# Designing a minibinder against GrpE

The target is GrpE from Embleya, or possibly one domain of it. GrpE proteins are nucleotide exchange factors for the chaperone DnaK.

Target sequence: MNRISPGPGPLPVPTGQPPSPILASLLAEIAAQREQVTERVDELCRLRADYDGYRRHVRRDRLAVREAALVNVLTPLLPVVDGFDRARAAGDLTPGVASVVDALEDALAALGLRAFGAVGDVFDPYVHDALALHVATGVDPPICSTVHEPGYRVGDRLLRPARVTVTGPPPAGAR

The starting binder, 64 residues in three helices: SDEEEEELKRLIMKLLSMLNGEEEATIEEQMEAVIKIFEKAKDLGMTANELFDVVLEQAEKYNQ

Predicted complex (target, then binder):
Amino acid sequence: MNRISPGPGPLPVPTGQPPSPILASLLAEIAAQREQVTERVDELCRLRADYDGYRRHVRRDRLAVREAALVNVLTPLLPVVDGFDRARAAGDLTPGVASVVDALEDALAALGLRAFGAVGDVFDPYVHDALALHVATGVDPPICSTVHEPGYRVGDRLLRPARVTVTGPPPAGAR
Amino acid sequence: SDEEEEELKRLIMKLLSMLNGEEEATIEEQMEAVIKIFEKAKDLGMTANELFDVVLEQAEKYNQ
């Protein structure tokens, strides 16, 4: 019943007689091979973690370069997009031209261009340019009450702020 | 076709010259140039990403 310590004998016999030299040698070899397998598995896990980290860095860098290229191409086009928005609002688009403008807007959205700055949005000075302030009680936080020009972004990259009229409480220090 | 793709590239190069100020153009002329590009891209069955890749290629050539 008594167990012998895990010394050089692998699984000892209960009589205190050591295992045969051949059995002891085979069990020691099995233990050494199990340790080698554990070490190799640990090495493979480390290599996989390194490779996964490298892949994430490469993918992030490629996405950032593409977003920067989009910003550079799209920023000078924003006045043209504004022109289409004005023509639509004026009823100046024929059905054929309106179809093309819709395709343009769909393509820009598919590339990641997003308009922002709608009536009712909470005012955020990092992305909105306030052209005017209308003071009103009971409006807190301040909101965009009129949108003069939408803002545009691609992901987290701002192409231009929205130009808005803000309605909210009097500024600090106004009396 | 190759002819249609070359026409698309010419339309893109013309727009780039307008946007960079090398060709004077009103906003309405720029709007027409954009319309022509998207009509051609639609006729070619291009995705937005494919069109953008062609635009980048032309922009790189333009800056040489």

The site is a helical, largely nonpolar surface of GrpE that includes Leu70, Val73, Leu77, Pro79, Val80, Phe84, Val100, Leu104 and Leu111, along with the charged Arg66. Every structure and outcome here is a computational prediction, not a lab measurement.

Each trial mutates the parent sequence, meaning the best design so far, and is compared with it. Only a variant that improves on the parent replaces it.

1. Binder Asp43, on helix 2, has no lasting contact with GrpE. If we swap in D43S, does the binder hold on any differently? Not really; predicted binding is about as before, and the parent sequence stays. Serine makes no lasting contact either, so the negative charge here probably matters little to the interface.

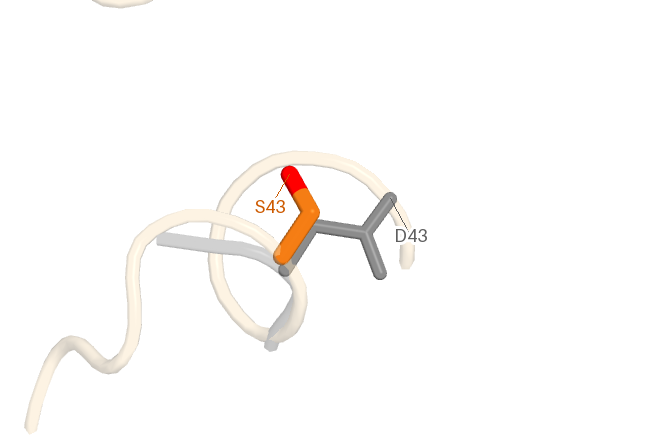
D43S, with the old side chain in gray and the new one in orange; target residues, blue in the close-ups, are too distant to appear here. The close-ups each come from a single predicted structure, whose polar contacts are dashed; only those that persist from model to model count as bonds in the text.

2. Binder Ile27, on helix 2, rests against target Pro79. Does I27E leave binding intact? No, it impairs predicted binding and is dropped. The variant cannot be placed on GrpE with confidence, so there are no new contacts to read. A likely reason is that glutamate brings a charge, which prefers water, up against the nonpolar proline ring.

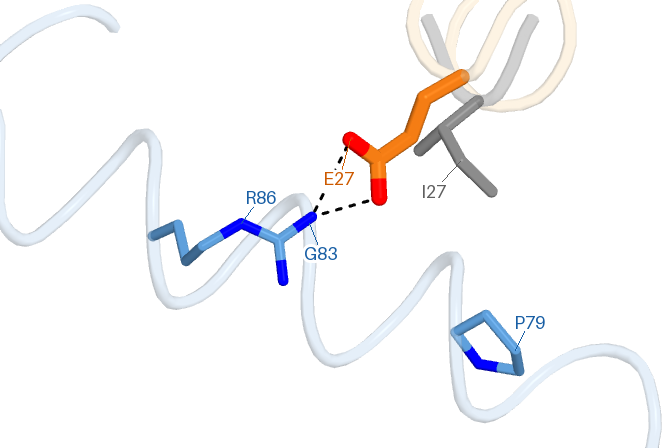
I27E, shown with target Pro79, Gly83 and Arg86.

3. Binder Asn49, on helix 3, forms a hydrogen bond with target Arg66. What does N49E do to the interaction? Nothing notable; the modelled interaction holds, and the parent is kept. Glu49 only grazes target Arg66 and Leu111, and binder Phe52 loses its contact with Arg66. A glutamate near an arginine might suggest a salt bridge, but none appears, which may be why nothing is gained.

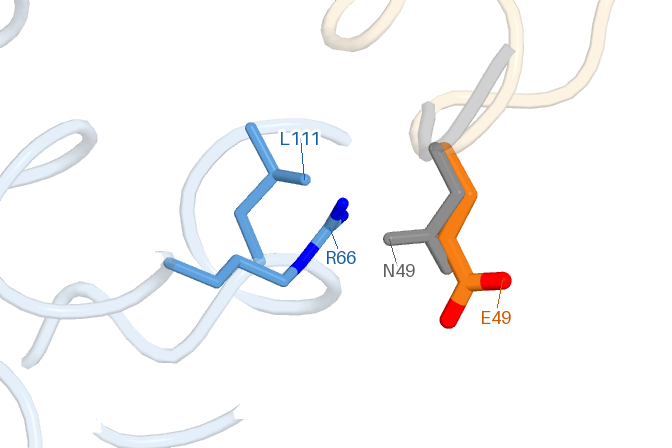
N49E beside target Arg66 and Leu111.

4. Binder Phe52, on helix 3, lies against target Arg66, Leu70, Val73 and Leu111. Imagine a binder that differs from the parent sequence only by F52S: how would its affinity compare? Its predicted affinity is far lower, and the mutation is discarded. No reliable bound arrangement emerges. Serine is small and polar, and presumably cannot cover the greasy patch that a large hydrophobic side chain shields from water.

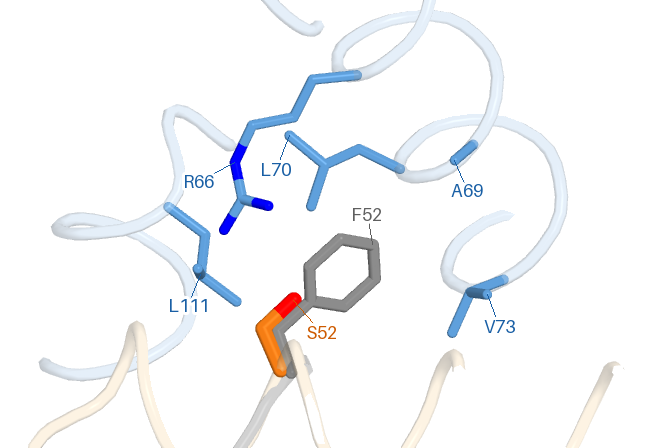
F52S, overlaid on the parent's pose, with target Arg66, Ala69, Leu70, Val73 and Leu111.

5. Binder Ser17, on helix 1, has no regular partner on GrpE, while Ile27 touches target Pro79. What is the consequence of S17A+I27E for binding? Predicted binding is reduced, so neither mutation is kept. The binder's position on the target becomes uncertain. I27E alone gave a similar loss, so the glutamate seems enough to explain this one, and we learn little about the alanine.

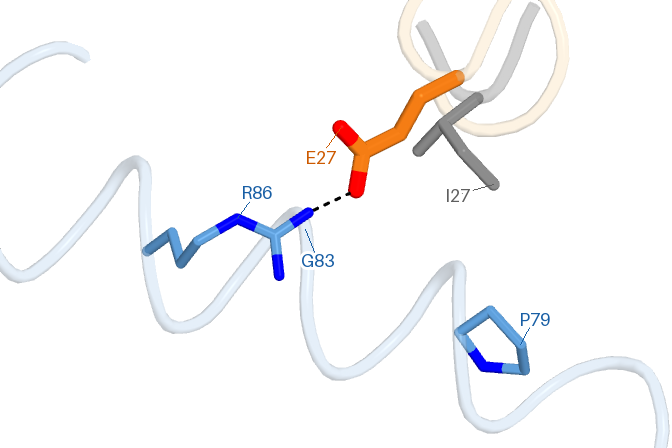
The I27E mutation of this pair, with target Pro79, Gly83 and Arg86.

6. Binder Lys42, on helix 2, just brushes target Ser99. Relative to the parent sequence, is K42Q a tighter or a looser binder? It is predicted to be much tighter, and becomes the new parent. Gln42 lightly touches target Val100 and Ala103, while binder Ile35 loses its contact with target Val100, and binder Phe52 with target Val73. These contacts do not explain so large a gain. Perhaps a neutral amide sits more comfortably than a charged lysine beside this nonpolar surface.

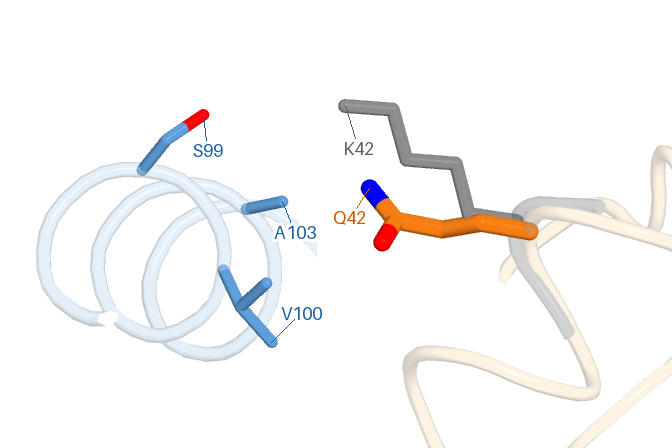
K42Q near target Ser99, Val100 and Ala103.

7. In the new parent, binder Ile27 meets target Pro79 and Val80, and binder Val34, also on helix 2, meets target Val80 and Leu104. If we swap in I27L+V34W, does the binder hold on any differently? Yes, its predicted hold is far weaker, and the pair is dropped. Leu27 keeps the same partners, while Trp34 touches target Leu77 and Val80 but not Leu104. Binder Leu56 picks up target Leu70, and binder Ala48 loses target Leu111. The bulky tryptophan may shift how the binder sits, though neither mutation is tested alone.

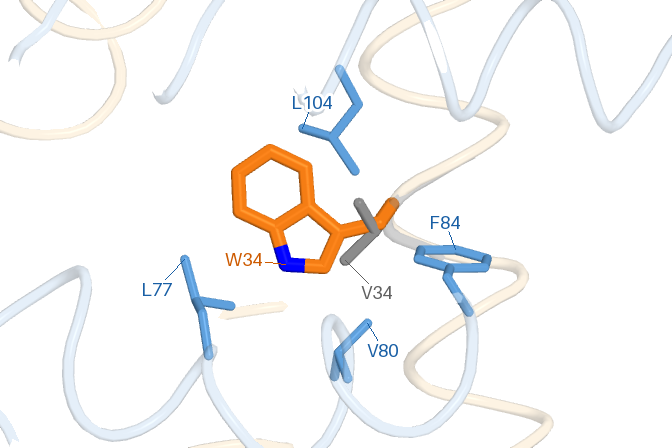
The V34W mutation of this pair, among target Leu77, Val80, Phe84 and Leu104.

8. With K42Q in place, binder Ile27 lies against target Pro79 and Val80. Does I27E leave binding intact in this background? No, it severely impairs predicted binding, and isoleucine stays. The prediction settles on no dependable complex. Whatever Gln42 contributes, it apparently cannot offset a carboxylate beside these nonpolar residues.

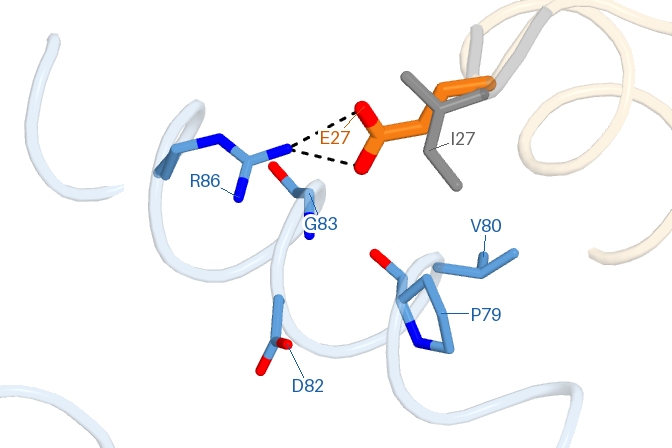
I27E with target Pro79, Val80, Asp82, Gly83 and Arg86.

9. On helix 3, binder Ala48 touches target Ala107 and Leu111, and binder Phe52 touches target Arg66, Leu70 and Leu111. What does A48G+F52L do to the interaction? It greatly loosens the modelled interaction, and the parent stands. The variant has no trustworthy placement on GrpE. Glycine removes a methyl group from the interface and tends to destabilize helices, while leucine trims the side chain one turn away. Either change, or the two together, could be responsible.

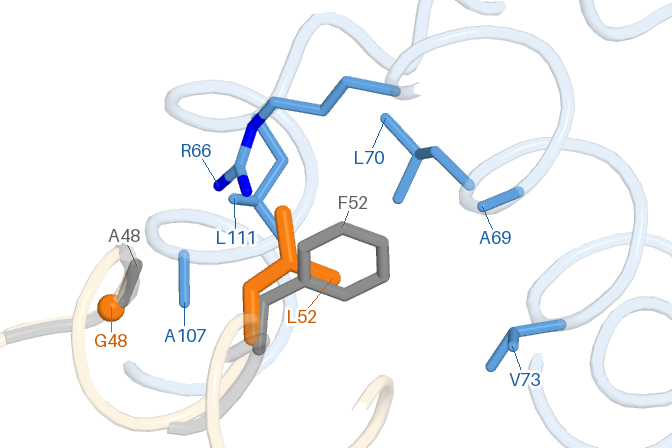
A48G+F52L, overlaid on the parent's pose, with target Arg66, Ala69, Leu70, Val73, Ala107 and Leu111.

10. Binder Ser17 still makes no consistent contact with GrpE. How would the affinity of a binder differing from the parent sequence only by S17A compare? Its predicted affinity is higher, and S17A is carried forward alongside K42Q. Ala17 has no consistent target contact either, so the interface offers no explanation. Alanine favors helices more than serine does and may steady helix 1. In trial 5, any such benefit could have been hidden by I27E.

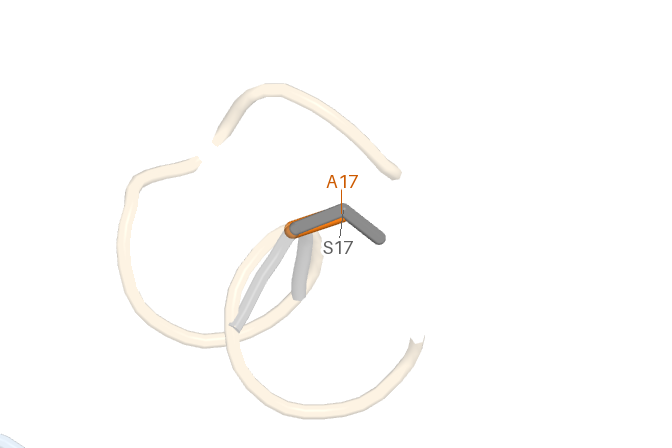
S17A, with no target residue near enough to draw.

11. Next door on helix 1, binder Met18 also lacks a stable target contact. What is the consequence of M18Q for binding? Predicted binding is reduced, and methionine is retained. Gln18 does not engage GrpE, so again the contacts leave the result unexplained. Methionine may support the binder's own packing in a way that the more polar glutamine cannot.

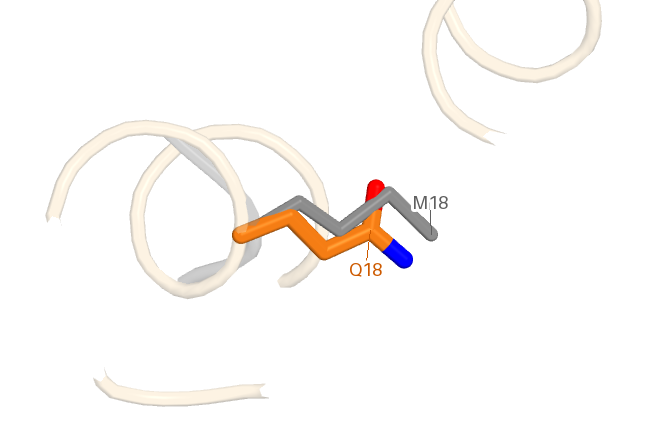
M18Q, with no target residue close enough to show.

12. The parent sequence now carries S17A+K42Q, and its Ile27 still rests on target Pro79 and Val80. Relative to this parent, is I27E a tighter or a looser binder? Far looser, by prediction, and it is set aside. Once more, the bound position is unresolved. A loss in three different parents suggests that the mismatch is local to this patch.

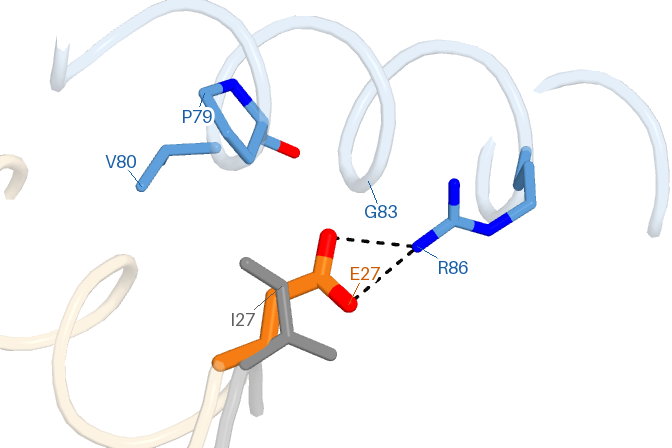
I27E alongside target Pro79, Val80, Gly83 and Arg86.

13. Binder Phe52 contacts target Arg66, Leu70 and Leu111, while binder Ala59, farther along helix 3, has no lasting target contact. If we swap in F52L+A59K, does the binder hold on any differently? Yes, it is predicted to hold on better, and both mutations join the parent sequence. Leu52 keeps the phenylalanine's partners, and Lys59 reaches target Val73, probably with the hydrocarbon stretch of its long side chain. Neither mutation can be credited alone. Still, position 52 evidently can do without an aromatic ring here, which makes A48G the likelier culprit in trial 9.

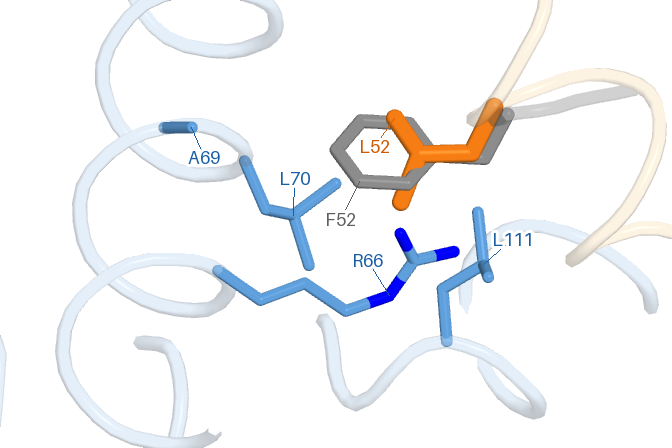
The F52L mutation of this pair, with target Arg66, Ala69, Leu70 and Leu111.

14. Binder Leu19, on helix 1, sits against target Pro76 and Leu77, and binder Val34 now sits against target Val80 and Phe84. Does L19V+V34E leave binding intact? No, predicted binding is badly impaired, and the pair is discarded. No convincing complex is found. Glutamate would put a charge amid hydrophobic residues, and valine is shorter than leucine and less suited to a helix. Both are plausible costs, and this trial cannot separate them.

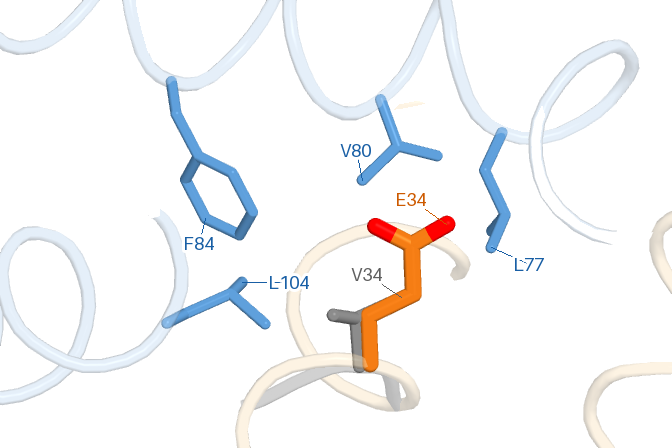
The V34E mutation of this pair, overlaid on the parent's pose, with target Leu77, Val80, Phe84 and Leu104.

15. Binder Gln30, on helix 2, only skims target Val80 in the current parent. What does Q30K do to the interaction? Nothing notable; the computed interaction holds, and the parent is unchanged. Lys30 skims Val80 in much the same way. This position probably lies at the rim of the interface, where a charged tip can stay in water.

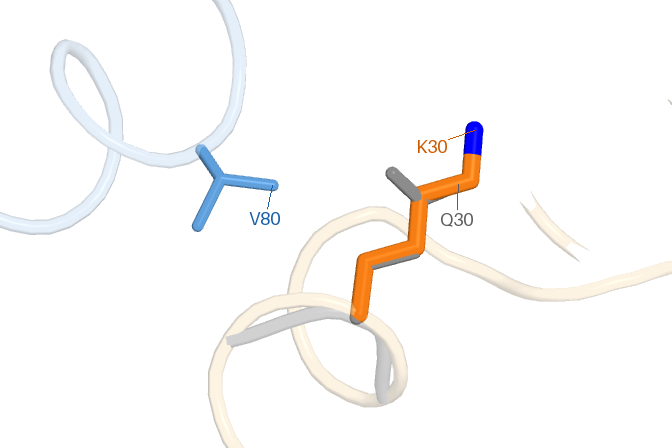
Q30K next to target Val80.

16. Binder Ile27 remains in contact with target Pro79 and Val80. Imagine the parent sequence with only I27R changed: how would its affinity compare? Its predicted affinity is far lower, so the mutation is not kept. Arg27 still touches Pro79, but it loses Val80 and comes close to target Arg86. Repulsion between the arginines probably adds to the cost. It is unlikely to be the whole story, since negatively charged glutamate also fares poorly here.

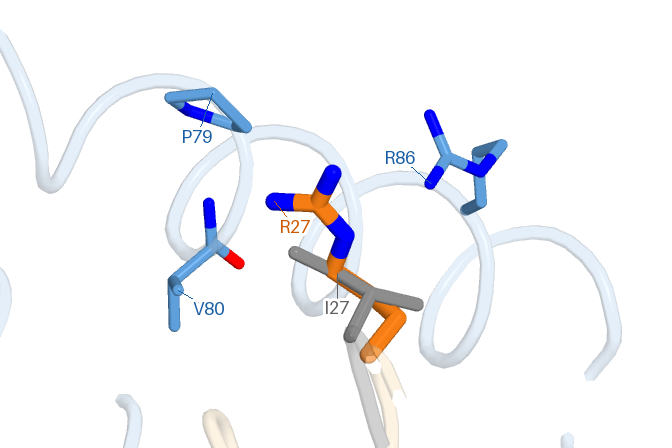
I27R with target Pro79, Val80 and Arg86.

17. Binder Gln30 has just a glancing contact with target Val80. What is the consequence of Q30M for binding? Predicted binding is essentially unaltered, and glutamine stays. Met30 settles against Val80, but binder Ile27 loses its contacts with target Pro79 and Val80, so the gain and the loss may cancel. This also hints that the charged variants at position 27 suffer from more than lost packing.

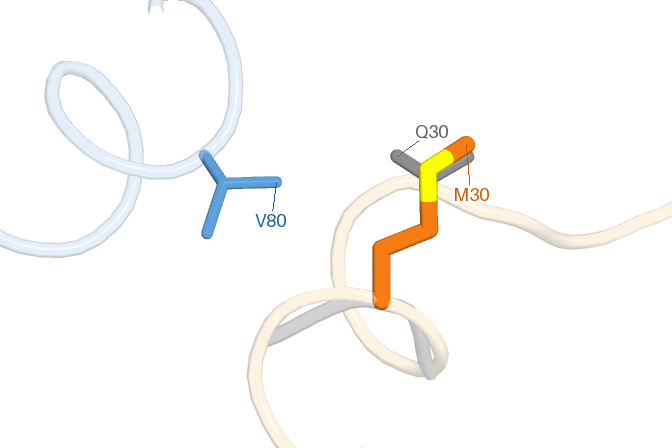
Q30M next to target Val80.

The best design overall is the one from trial 13, which carries S17A+K42Q+F52L+A59K. It is predicted to bind far better than the starting binder, and its interface is modelled with confidence.

Final sequence: SDEEEEELKRLIMKLLAMLNGEEEATIEEQMEAVIKIFEKAQDLGMTANELLDVVLEQKEKYNQ

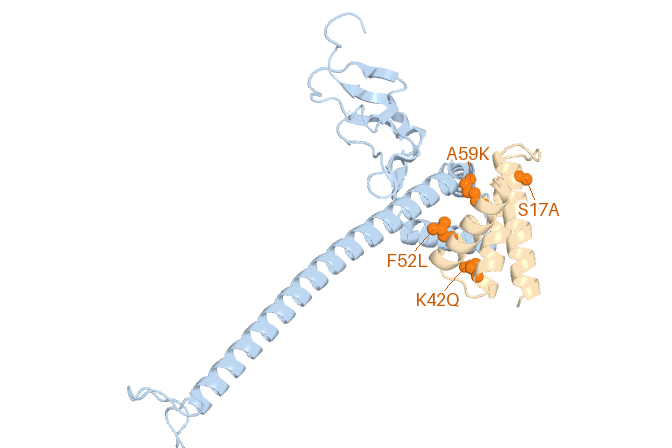
The final complex, with GrpE in pale blue, the binder in pale orange and the side chains of S17A+K42Q+F52L+A59K as orange spheres.

What does GrpE want from a binder? The predictions favor a hydrophobic face built mainly from helices 2 and 3. On helix 2, binder Ile27, Met31, Val34 and Ile35 cover the target patch formed by Pro79, Val80, Gly83 and Phe84. Binder Phe38 lies on target Ala103, Leu104 and Ala107, and binder Glu39 on target Val100. Helix 1 adds Leu19 against target Pro76 and Leu77.

On helix 3, binder Ala48 fits against target Ala107 and Leu111, and position 52 takes a sizeable hydrophobic residue, leucine or phenylalanine. Binder Val55 and Lys59 meet target Val73, and binder Leu56 meets target Ala69. Target Arg66 receives hydrogen bonds from binder Asn49 and a salt bridge from binder Asp53, although glutamate serves about as well at 49. Several of these residues, including Met31, Phe38 and Asp53, are never mutated, so their importance rests on modelled contacts alone.

At the binder's edges and away from the interface, the predictions favor glutamine over lysine at 42, alanine over serine at 17 and methionine over glutamine at 18, while positions 30 and 43 tolerate the changes tried. They argue against a charge of either sign at 27 and a small polar residue at 52. More tentatively, because the evidence comes from paired mutations, they favor keeping leucine at 19 and avoiding glycine at 48 and anything bulky or charged at 34.